Scientist: Which surface does the nanobody cover on this target, a transcriptional regulator of the HxlR family, from Thermoactinomycetaceae? The two starting chains are below, and residues are numbered sequentially along each.

Target: MNRCICPKFEAAIEVLAKKWTGLIIRVLMEKTCRFRDIREQIPQMSERMLAERLKELESNGILVRNVYPETPVRVEYELTDKGRSIEPILDEIQHWAERHL

Starting nanobody: QVQLQESGGGLVQPGGSLRLSCAASGDGFSRYIMGWYRQAPGHQRELVAVKIRPDDTYYTESVKGRFTISRDNARKMVYLQMNSLKPEDTAVYYCNALDEFMDSDDDDDYNYWGQGTQVTVSS

The predicted pose of the binder on its target:
Amino acid sequence: MNRCICPKFEAAIEVLAKKWTGLIIRVLMEKTCRFRDIREQIPQMSERMLAERLKELESNGILVRNVYPETPVRVEYELTDKGRSIEPILDEIQHWAERHL
Amino acid sequence: QVQLQESGGGLVQPGGSLRLSCAASGDGFSRYIMGWYRQAPGHQRELVAVKIRPDDTYYTESVKGRFTISRDNARKMVYLQMNSLKPEDTAVYYCNALDEFMDSDDDDDYNYWGQGTQVTVSS
């Protein structure tokens, strides 16, 4: 019964196809970032939307939030190994876009 | 811009409890990372507890299991419940509001401190 959409594929699309998600992951592939570092790279994205996406990506194990006990506290976001494994997918999206858009 | 005012400090015996309060005034309370810091004489100010996001809390190791930070956005309040107090907890406790949204570290106006409240744990 491989005619139906695979539940794992559906789950992946539900996470990866949300607005801003691919761009956030692309930014984090370059370096570990603070919240404002990400927002500066994607200035059209609202603060509220970025906060939502970071929470979703963390809960899906795609990124982690690192807390450094400085004064005041420093909070950074970093891709996990699972998150970094998305890079080939984004690369293929880039290839398709170059050919068709 | 936010202003912070701490209260609830005092003198307590070892094993005792205190509840610190931090009242915030100004706009945008819900977007700030709120935290408690402390400074003992002769030491640098150190992080005690912080609410990073609604579901995420960090405690320095020496207070885990004894202190609880909580936050009430409707009342613009942050609390630190301190149980099983030890003499080593003696310090001035400061409330801090950090606007994670603001640009770079070269602008100090996105990071606000209260005046501090003294906690003294003596035998």
């Amino acid at each position: 019964m491989n005619r139906c959409i695979c539940p794992k594929f559906e789950a992946a699309i539900e996470v990866l196809a949300k607005k801003w998600t691919g761009l956030i992951i692309r930014v984090l592939m370059e370096k570990t970032c603070r919240f404002r570092d990400i927002r500066e790279q994607i200035p059209q994205m609202s603060e509220r939307m970025l906060a939502e996406r970071l929470k979703e990506l963390e809960s899906n194990g795609i990124l982690v939030r690192n807390v450094y006990p400085e004064t005041p506290v420093r909070v950074e976001y970093e891709l996990t190994d699972k998150g970094r494994s998305i890079e080939p997918i984004l690369d293929e999206i880039q290839h398709w876009a170059e050919r068709h858009l | 811009q936010v202003q912070l005012q701490e209260s609830g400090g005092g003198l307590v015996q070892p094993g005792g409890s205190l509840r610190l309060s931090c009242a915030a005034s100004g706009d945008g309370f819900s977007r700030y990372i709120m935290g408690w810091y402390r400074q003992a004489p002769g030491h640098q100010r150190e992080l005690v507890a912080v609410k990073i996001r609604p579901d995420d809390t960090y405690y320095t190791e020496s207070v885990k299991g004894r202190f609880t930070i909580s936050r009430d956005n409707a009342r613009k309040m942050v609390y630190l419940q301190m149980n099983s107090l030890k003499p080593e907890d003696t310090a001035v406790y400061y409330c801090n509001a950090l606007d994670e949204f603001m640009d770079s570290d070269d602008d100090d106006d996105y990071n606000y401190w209260g005046q501090g409240t003294q906690v003294t744990v003596s035998s």

Colleague: It covers a mixed surface. At the center is a loop, P69 to V73, flanked by strand residues R65, V67, V75 and Y77, so much of this part is apolar. Around it lie helix residues that carry charge, including R36, D37, E47 and E58, with F35 as an aromatic patch among them. In the starting model, the nanobody's framework residues Y37, R45, L47 and W113 hold the loop. CDR2 adds V50, I52 and Y58 against the strands and loop, while its D56 forms a salt bridge with target R65 but sits close to the like-charged E58. CDR3 reaches the helices through E100 and F101. All of this, structures and effects alike, comes from computational models, and no experiment has checked any of it.

Scientist: Then take the starting nanobody as the template. The first variant is D105→T, in CDR3. What happens?

Colleague: Computed binding stays about where it was, so the template is unchanged. D105 lies only lightly near target R36, and T105 has no lasting contact. Threonine gives up the negative charge, but at that distance the charge probably contributes little.

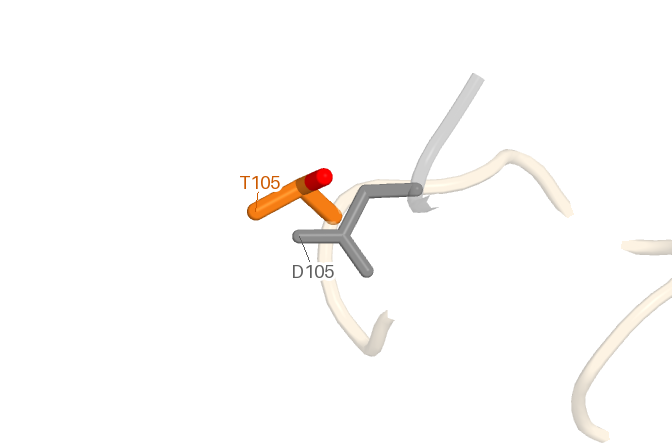
Close-up of D105→T, with the old side chain in gray and the new one in orange; target residues would be blue, but none is close enough to be drawn. Throughout, dashed lines are the polar contacts of just the one model drawn; the text follows the consensus of the predictions, so the two can differ.

Scientist: Next door in CDR3, what does S104→T do?

Colleague: It ranks level with the template, which is kept. Serine and threonine both sit at the edge of target R36 without a firm contact. The two are alike in polarity and differ by one methyl group, which may be why the model hardly separates them.

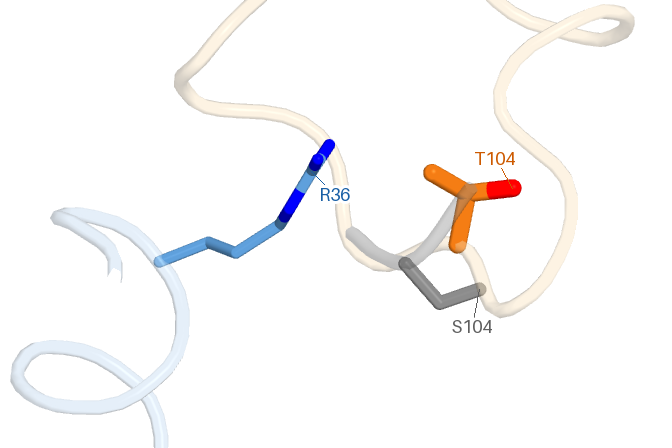
Close-up of S104→T, with target residue R36.

Scientist: F101→I swaps an aromatic CDR3 side chain for an aliphatic one. How does that variant fare?

Colleague: It is computed to be neutral, and F101 stays. The phenylalanine rests against target E47; the isoleucine keeps that contact and also touches F35. Both side chains are large and apolar, so either can presumably fill this space.

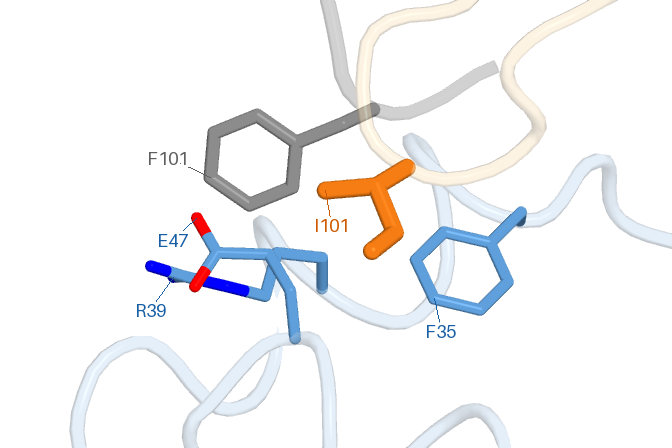
Close-up of F101→I, with target residues F35, R39 and E47.

Scientist: What about CDR1, with R31→H?

Colleague: The calculation favors neither residue, so the template stands. Neither R31 nor H31 has a lasting contact with the target in these models. The binder's D55 does gain a contact with target K55, without a visible benefit. With position 31 unengaged, its side chain probably matters little here.

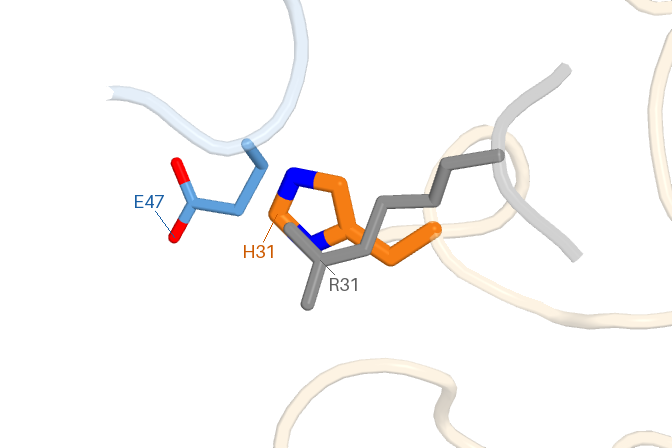
Close-up of R31→H, with target residue E47.

Scientist: E100→W, in CDR3, trades an acid for a large aromatic. Is that a gain or a loss?

Colleague: Neither: predicted binding is about the same, and E100 is retained. The glutamate lies against target F35 and hydrogen-bonds to Y77. The tryptophan keeps F35 but loses the hydrogen bond. Aromatic contact may make up for the lost polar one.

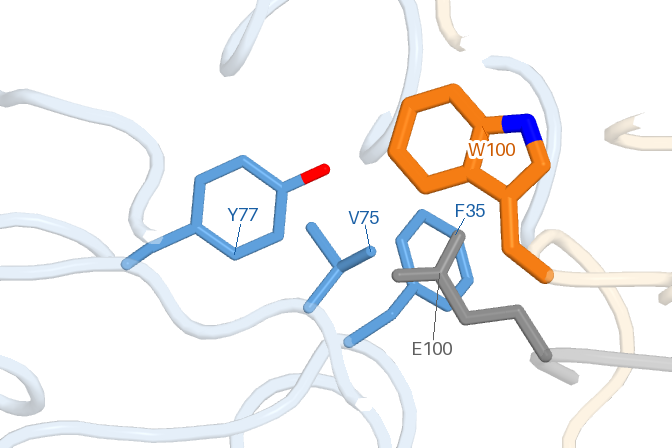
Close-up of E100→W, with target residues F35, V75 and Y77.

Scientist: The next variant carries two replacements, R31→K/R53→I, one in CDR1 and one in CDR2. Where does it rank?

Colleague: Alongside the template, which carries on unchanged. Position 31 is without a lasting contact before and after. R53 rests against target F35, whereas I53 only grazes R65 and Y77, and the binder's E100 also loses its contact with F35. The contacts don't explain why these losses cost nothing in the prediction, and the pair can't be separated.

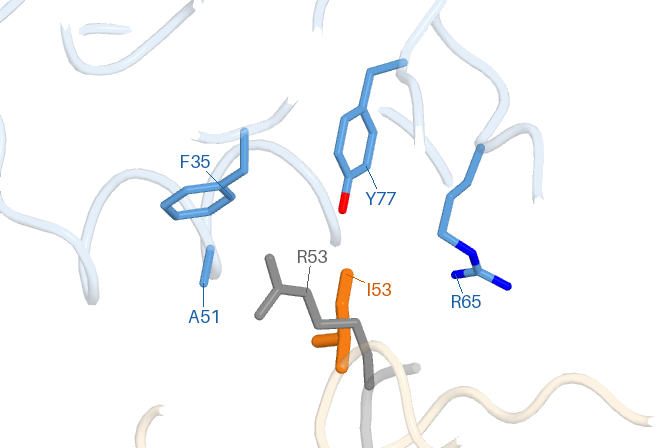
Close-up of R53→I, with target residues F35, A51, R65 and Y77.

Scientist: And R53→G alone, which removes that CDR2 side chain altogether?

Colleague: Again the computed ranking is about equal, and R53 remains. The arginine's contact with target F35 disappears, and G53 comes only loosely near R65. In this template, then, the arginine side chain seems to contribute little.

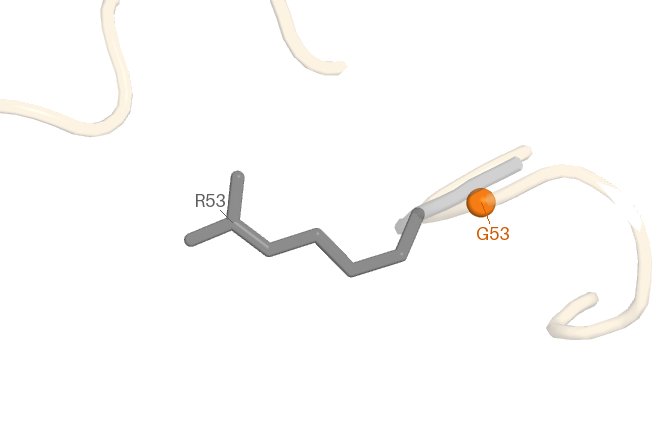
Close-up of R53→G, with no target residue close enough to be drawn.

Scientist: D56→S, also in CDR2, removes a charge that has a partner. What does the model say?

Colleague: Predicted binding is essentially unchanged, so D56 is kept. The aspartate has its salt bridge with target R65, but also the like charge of E58 close by. S56 touches nothing lasting, and the binder's I52 loses V75. Perhaps the attraction and the repulsion roughly cancel, so removing both changes little.

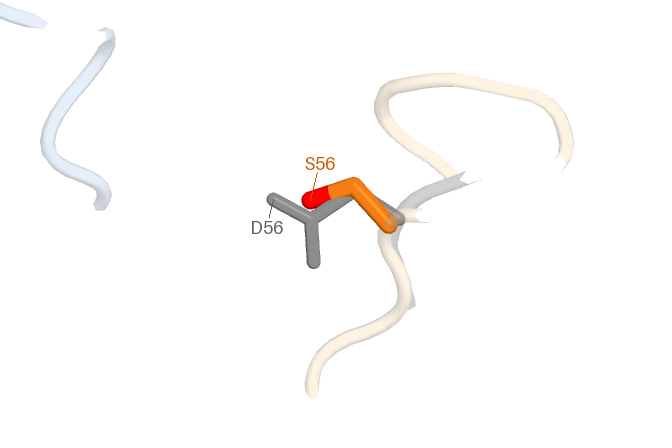
Close-up of D56→S, with no target residue close enough to be drawn.

Scientist: N96→L puts an apolar side chain at the start of CDR3, near the loop. Does the calculation favor it?

Colleague: No, nor does it disfavor it; the two rank about the same and N96 stays. The asparagine is only marginally near target P72, and the leucine settles firmly against it. Y37 gains a hydrogen bond to the backbone of target E70, while R45 loses its packing against T71. The new apolar contact may simply be offset by that loss.

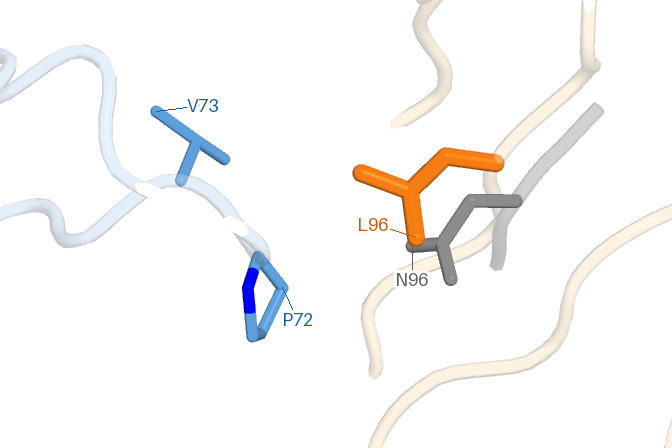
Close-up of N96→L, with target residues P72 and V73.

Scientist: Another double variant: I33→L in CDR1 with D103→Q in CDR3. What is the result?

Colleague: Computed binding goes up, and the pair enters the template. I33 is only loosely near target V73 and V75, while L33 rests firmly on V73. D103 lies lightly near R36 and R39; Q103 is as lightly placed, near R34, R36, P72 and V73. Elsewhere, the binder's R53 now forms a salt bridge with target E58, and E100 forms one with R65 and touches V75. I52 loses R65 and V75, and D56 loses its packing on R65. The new charge pairs may account for the gain, but neither replacement can be credited alone.

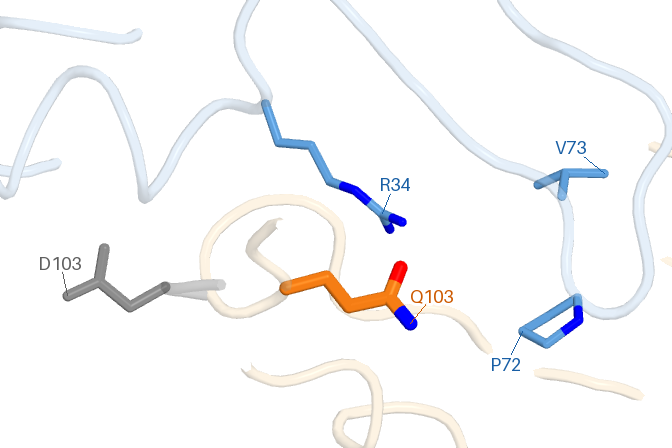
Close-up of D103→Q, with target residues R34, P72 and V73.

Scientist: With L33 and Q103 in place, what does D106→P do in the middle of CDR3?

Colleague: It is predicted to impair binding, so D106 is kept. Neither residue has a lasting contact of its own. The change shows at its neighbors: M102 loses a hydrogen bond from its backbone to target R36, and D107 loses its salt bridge with the same arginine. Proline restricts the backbone, which may disturb how the loop meets R36.

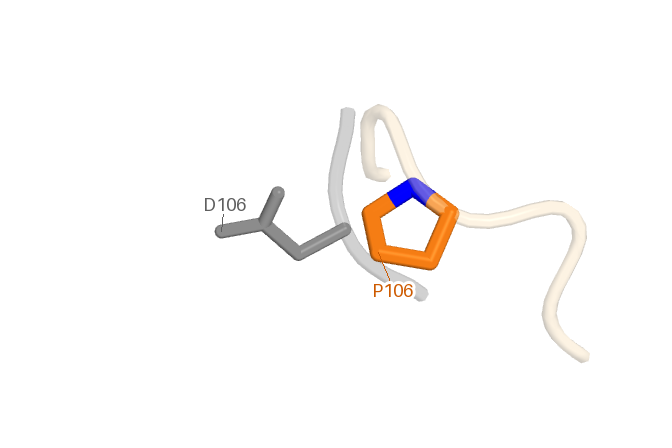
Close-up of D106→P, with no target residue close enough to be drawn.

Scientist: Then S104→K/D107→Y, two CDR3 replacements in one variant?

Colleague: This one ranks lower, and the template keeps both S104 and D107. S104 now hydrogen-bonds to target R36 and lies against it; K104 only skirts E40. D107 has a salt bridge with R36, and Y107 has no lasting contact. A positive lysine and an uncharged tyrosine are probably poorer company for an arginine than serine and aspartate. How much each replacement costs can't be told.

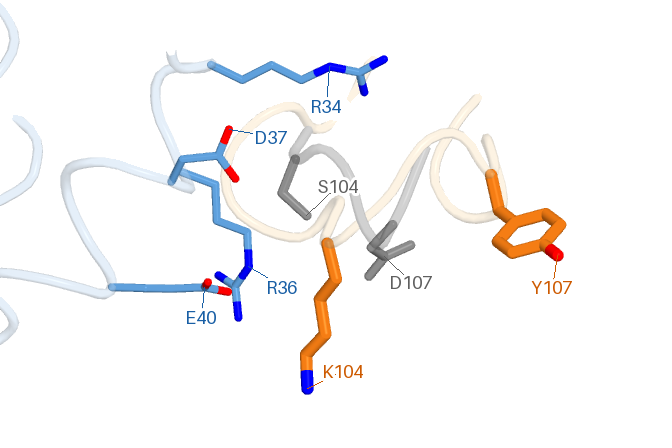
Close-up of S104→K/D107→Y, with target residues R34, R36, D37 and E40.

Scientist: L98→V shortens an apolar CDR3 side chain. Better or worse?

Colleague: Better: it is favored by the calculation, and V98 joins the template. Leucine and valine both rest against target V73, so the apolar contact survives the smaller size. Y37 gains a hydrogen bond to the backbone of E70, and the backbone of S104 gains one to R34, though L47 loses V73. The smaller side chain may let the surroundings settle more favorably.

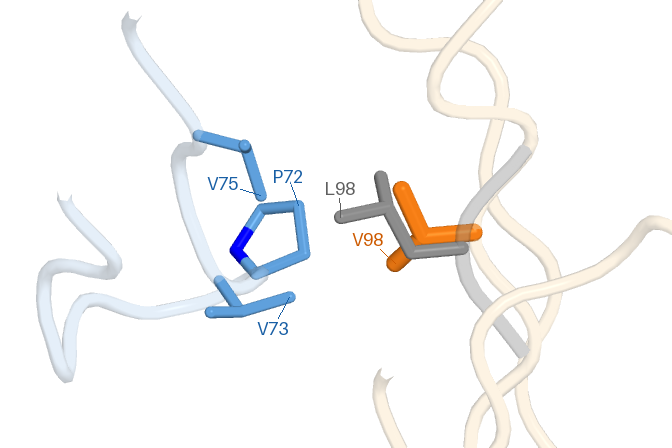
Close-up of L98→V, with target residues P72, V73 and V75.

Scientist: Late in CDR3, what about Y110→D, an acid in arginine territory?

Colleague: It is computed to be unfavorable, so Y110 stays. The tyrosine lies lightly near target R36, and D110 makes no lasting contact at all, despite its suitable charge. D107 loses its packing on R36 and Y37 its hydrogen bond to E70. L47, V98 and W113 gain loop contacts, yet the ranking still falls. Losing the tyrosine's aromatic bulk is a plausible reason.

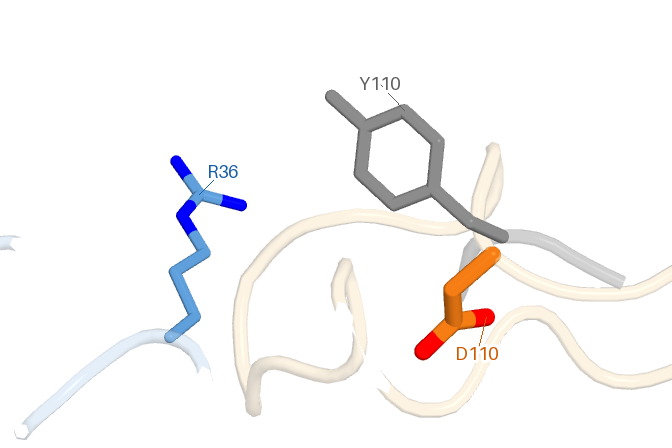
Close-up of Y110→D, with target residue R36.

Scientist: Back in CDR2, Y58→N replaces a large aromatic with a small polar residue. What follows?

Colleague: This variant is predicted to improve binding, and N58 is carried forward. Y58 rests against target P69, whereas N58 is only faintly near V67. L47 regains V73, V98 shifts from V73 to P72, and D105 now lies against D37. Y37 loses E70 and Q103 loses R34. These mixed changes don't clearly explain the gain; the smaller side chain may leave L47 more room.

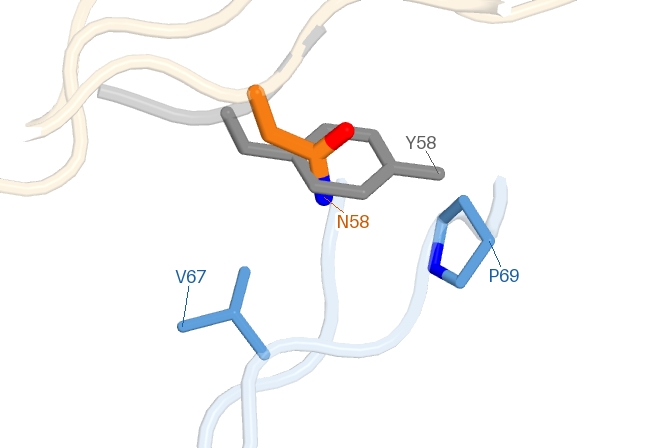
Close-up of Y58→N, with target residues V67 and P69.

Scientist: And N111→A, near the end of CDR3?

Colleague: It comes out on a par with the template, so N111 remains. Both residues rest against target P72. Y37 regains its hydrogen bond to the backbone of E70, while W113 loses P72. The asparagine's polar group is probably not needed beside a proline.

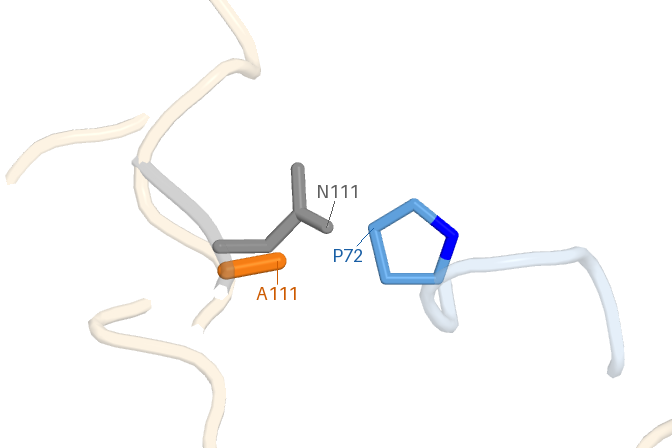
Close-up of N111→A, with target residue P72.

Scientist: So which design is the overall best?

Colleague: The template as it now stands, with I33→L, Y58→N, L98→V and D103→Q.

Final nanobody: QVQLQESGGGLVQPGGSLRLSCAASGDGFSRYLMGWYRQAPGHQRELVAVKIRPDDTNYTESVKGRFTISRDNARKMVYLQMNSLKPEDTAVYYCNAVDEFMQSDDDDDYNYWGQGTQVTVSS

It ranks far higher than the starting nanobody, though its modelled interface is only moderately confident.

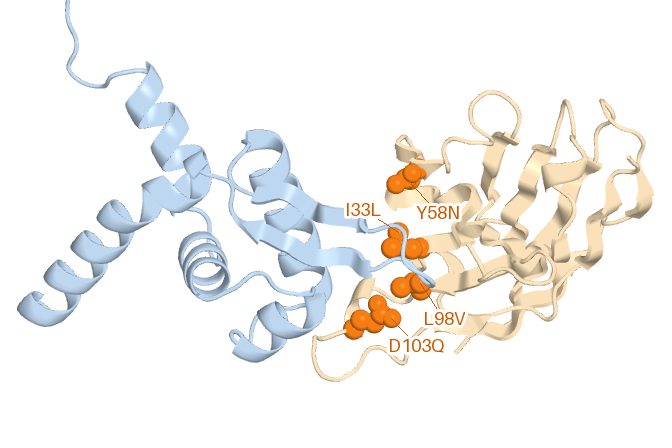
The whole final complex, with the target in pale blue, the nanobody in pale orange and the side chains that differ from the start as orange spheres.

Scientist: What, then, does this target want from a binder?

Colleague: The predictions favor an apolar center with charged and polar contacts around it. Y37, L47, V50, L33, V98 and W113 cover the target loop around P69 to V73, and I52 reaches V67. Size matters there: valine is preferred to leucine at 98, and asparagine to tyrosine at 58. L33 looks suitable, but it is only supported together with Q103. More apolar surface is not automatically better, since N96→L brings no gain.

Target R36 wants polar or acidic neighbors. S104 and D107 both engage it in the final model, and replacing them together with lysine and tyrosine is disfavored, though the blame can't be divided. Threonine at 104 is tolerated in the starting design. The predictions also advise against proline at 106 and aspartate at 110, so charge alone doesn't make a good neighbor for R36.

Elsewhere, charge pairs link the binder's R53 to target E58, E100 to R65, and R31 to E47. Keeping them is reasonable, but replacements at all three positions are neutral in the starting design, where these pairs are absent, so their worth in the final one is untested even by calculation. Positions 56, 101, 105 and 111 also tolerate the replacements tried, each in the template of its time.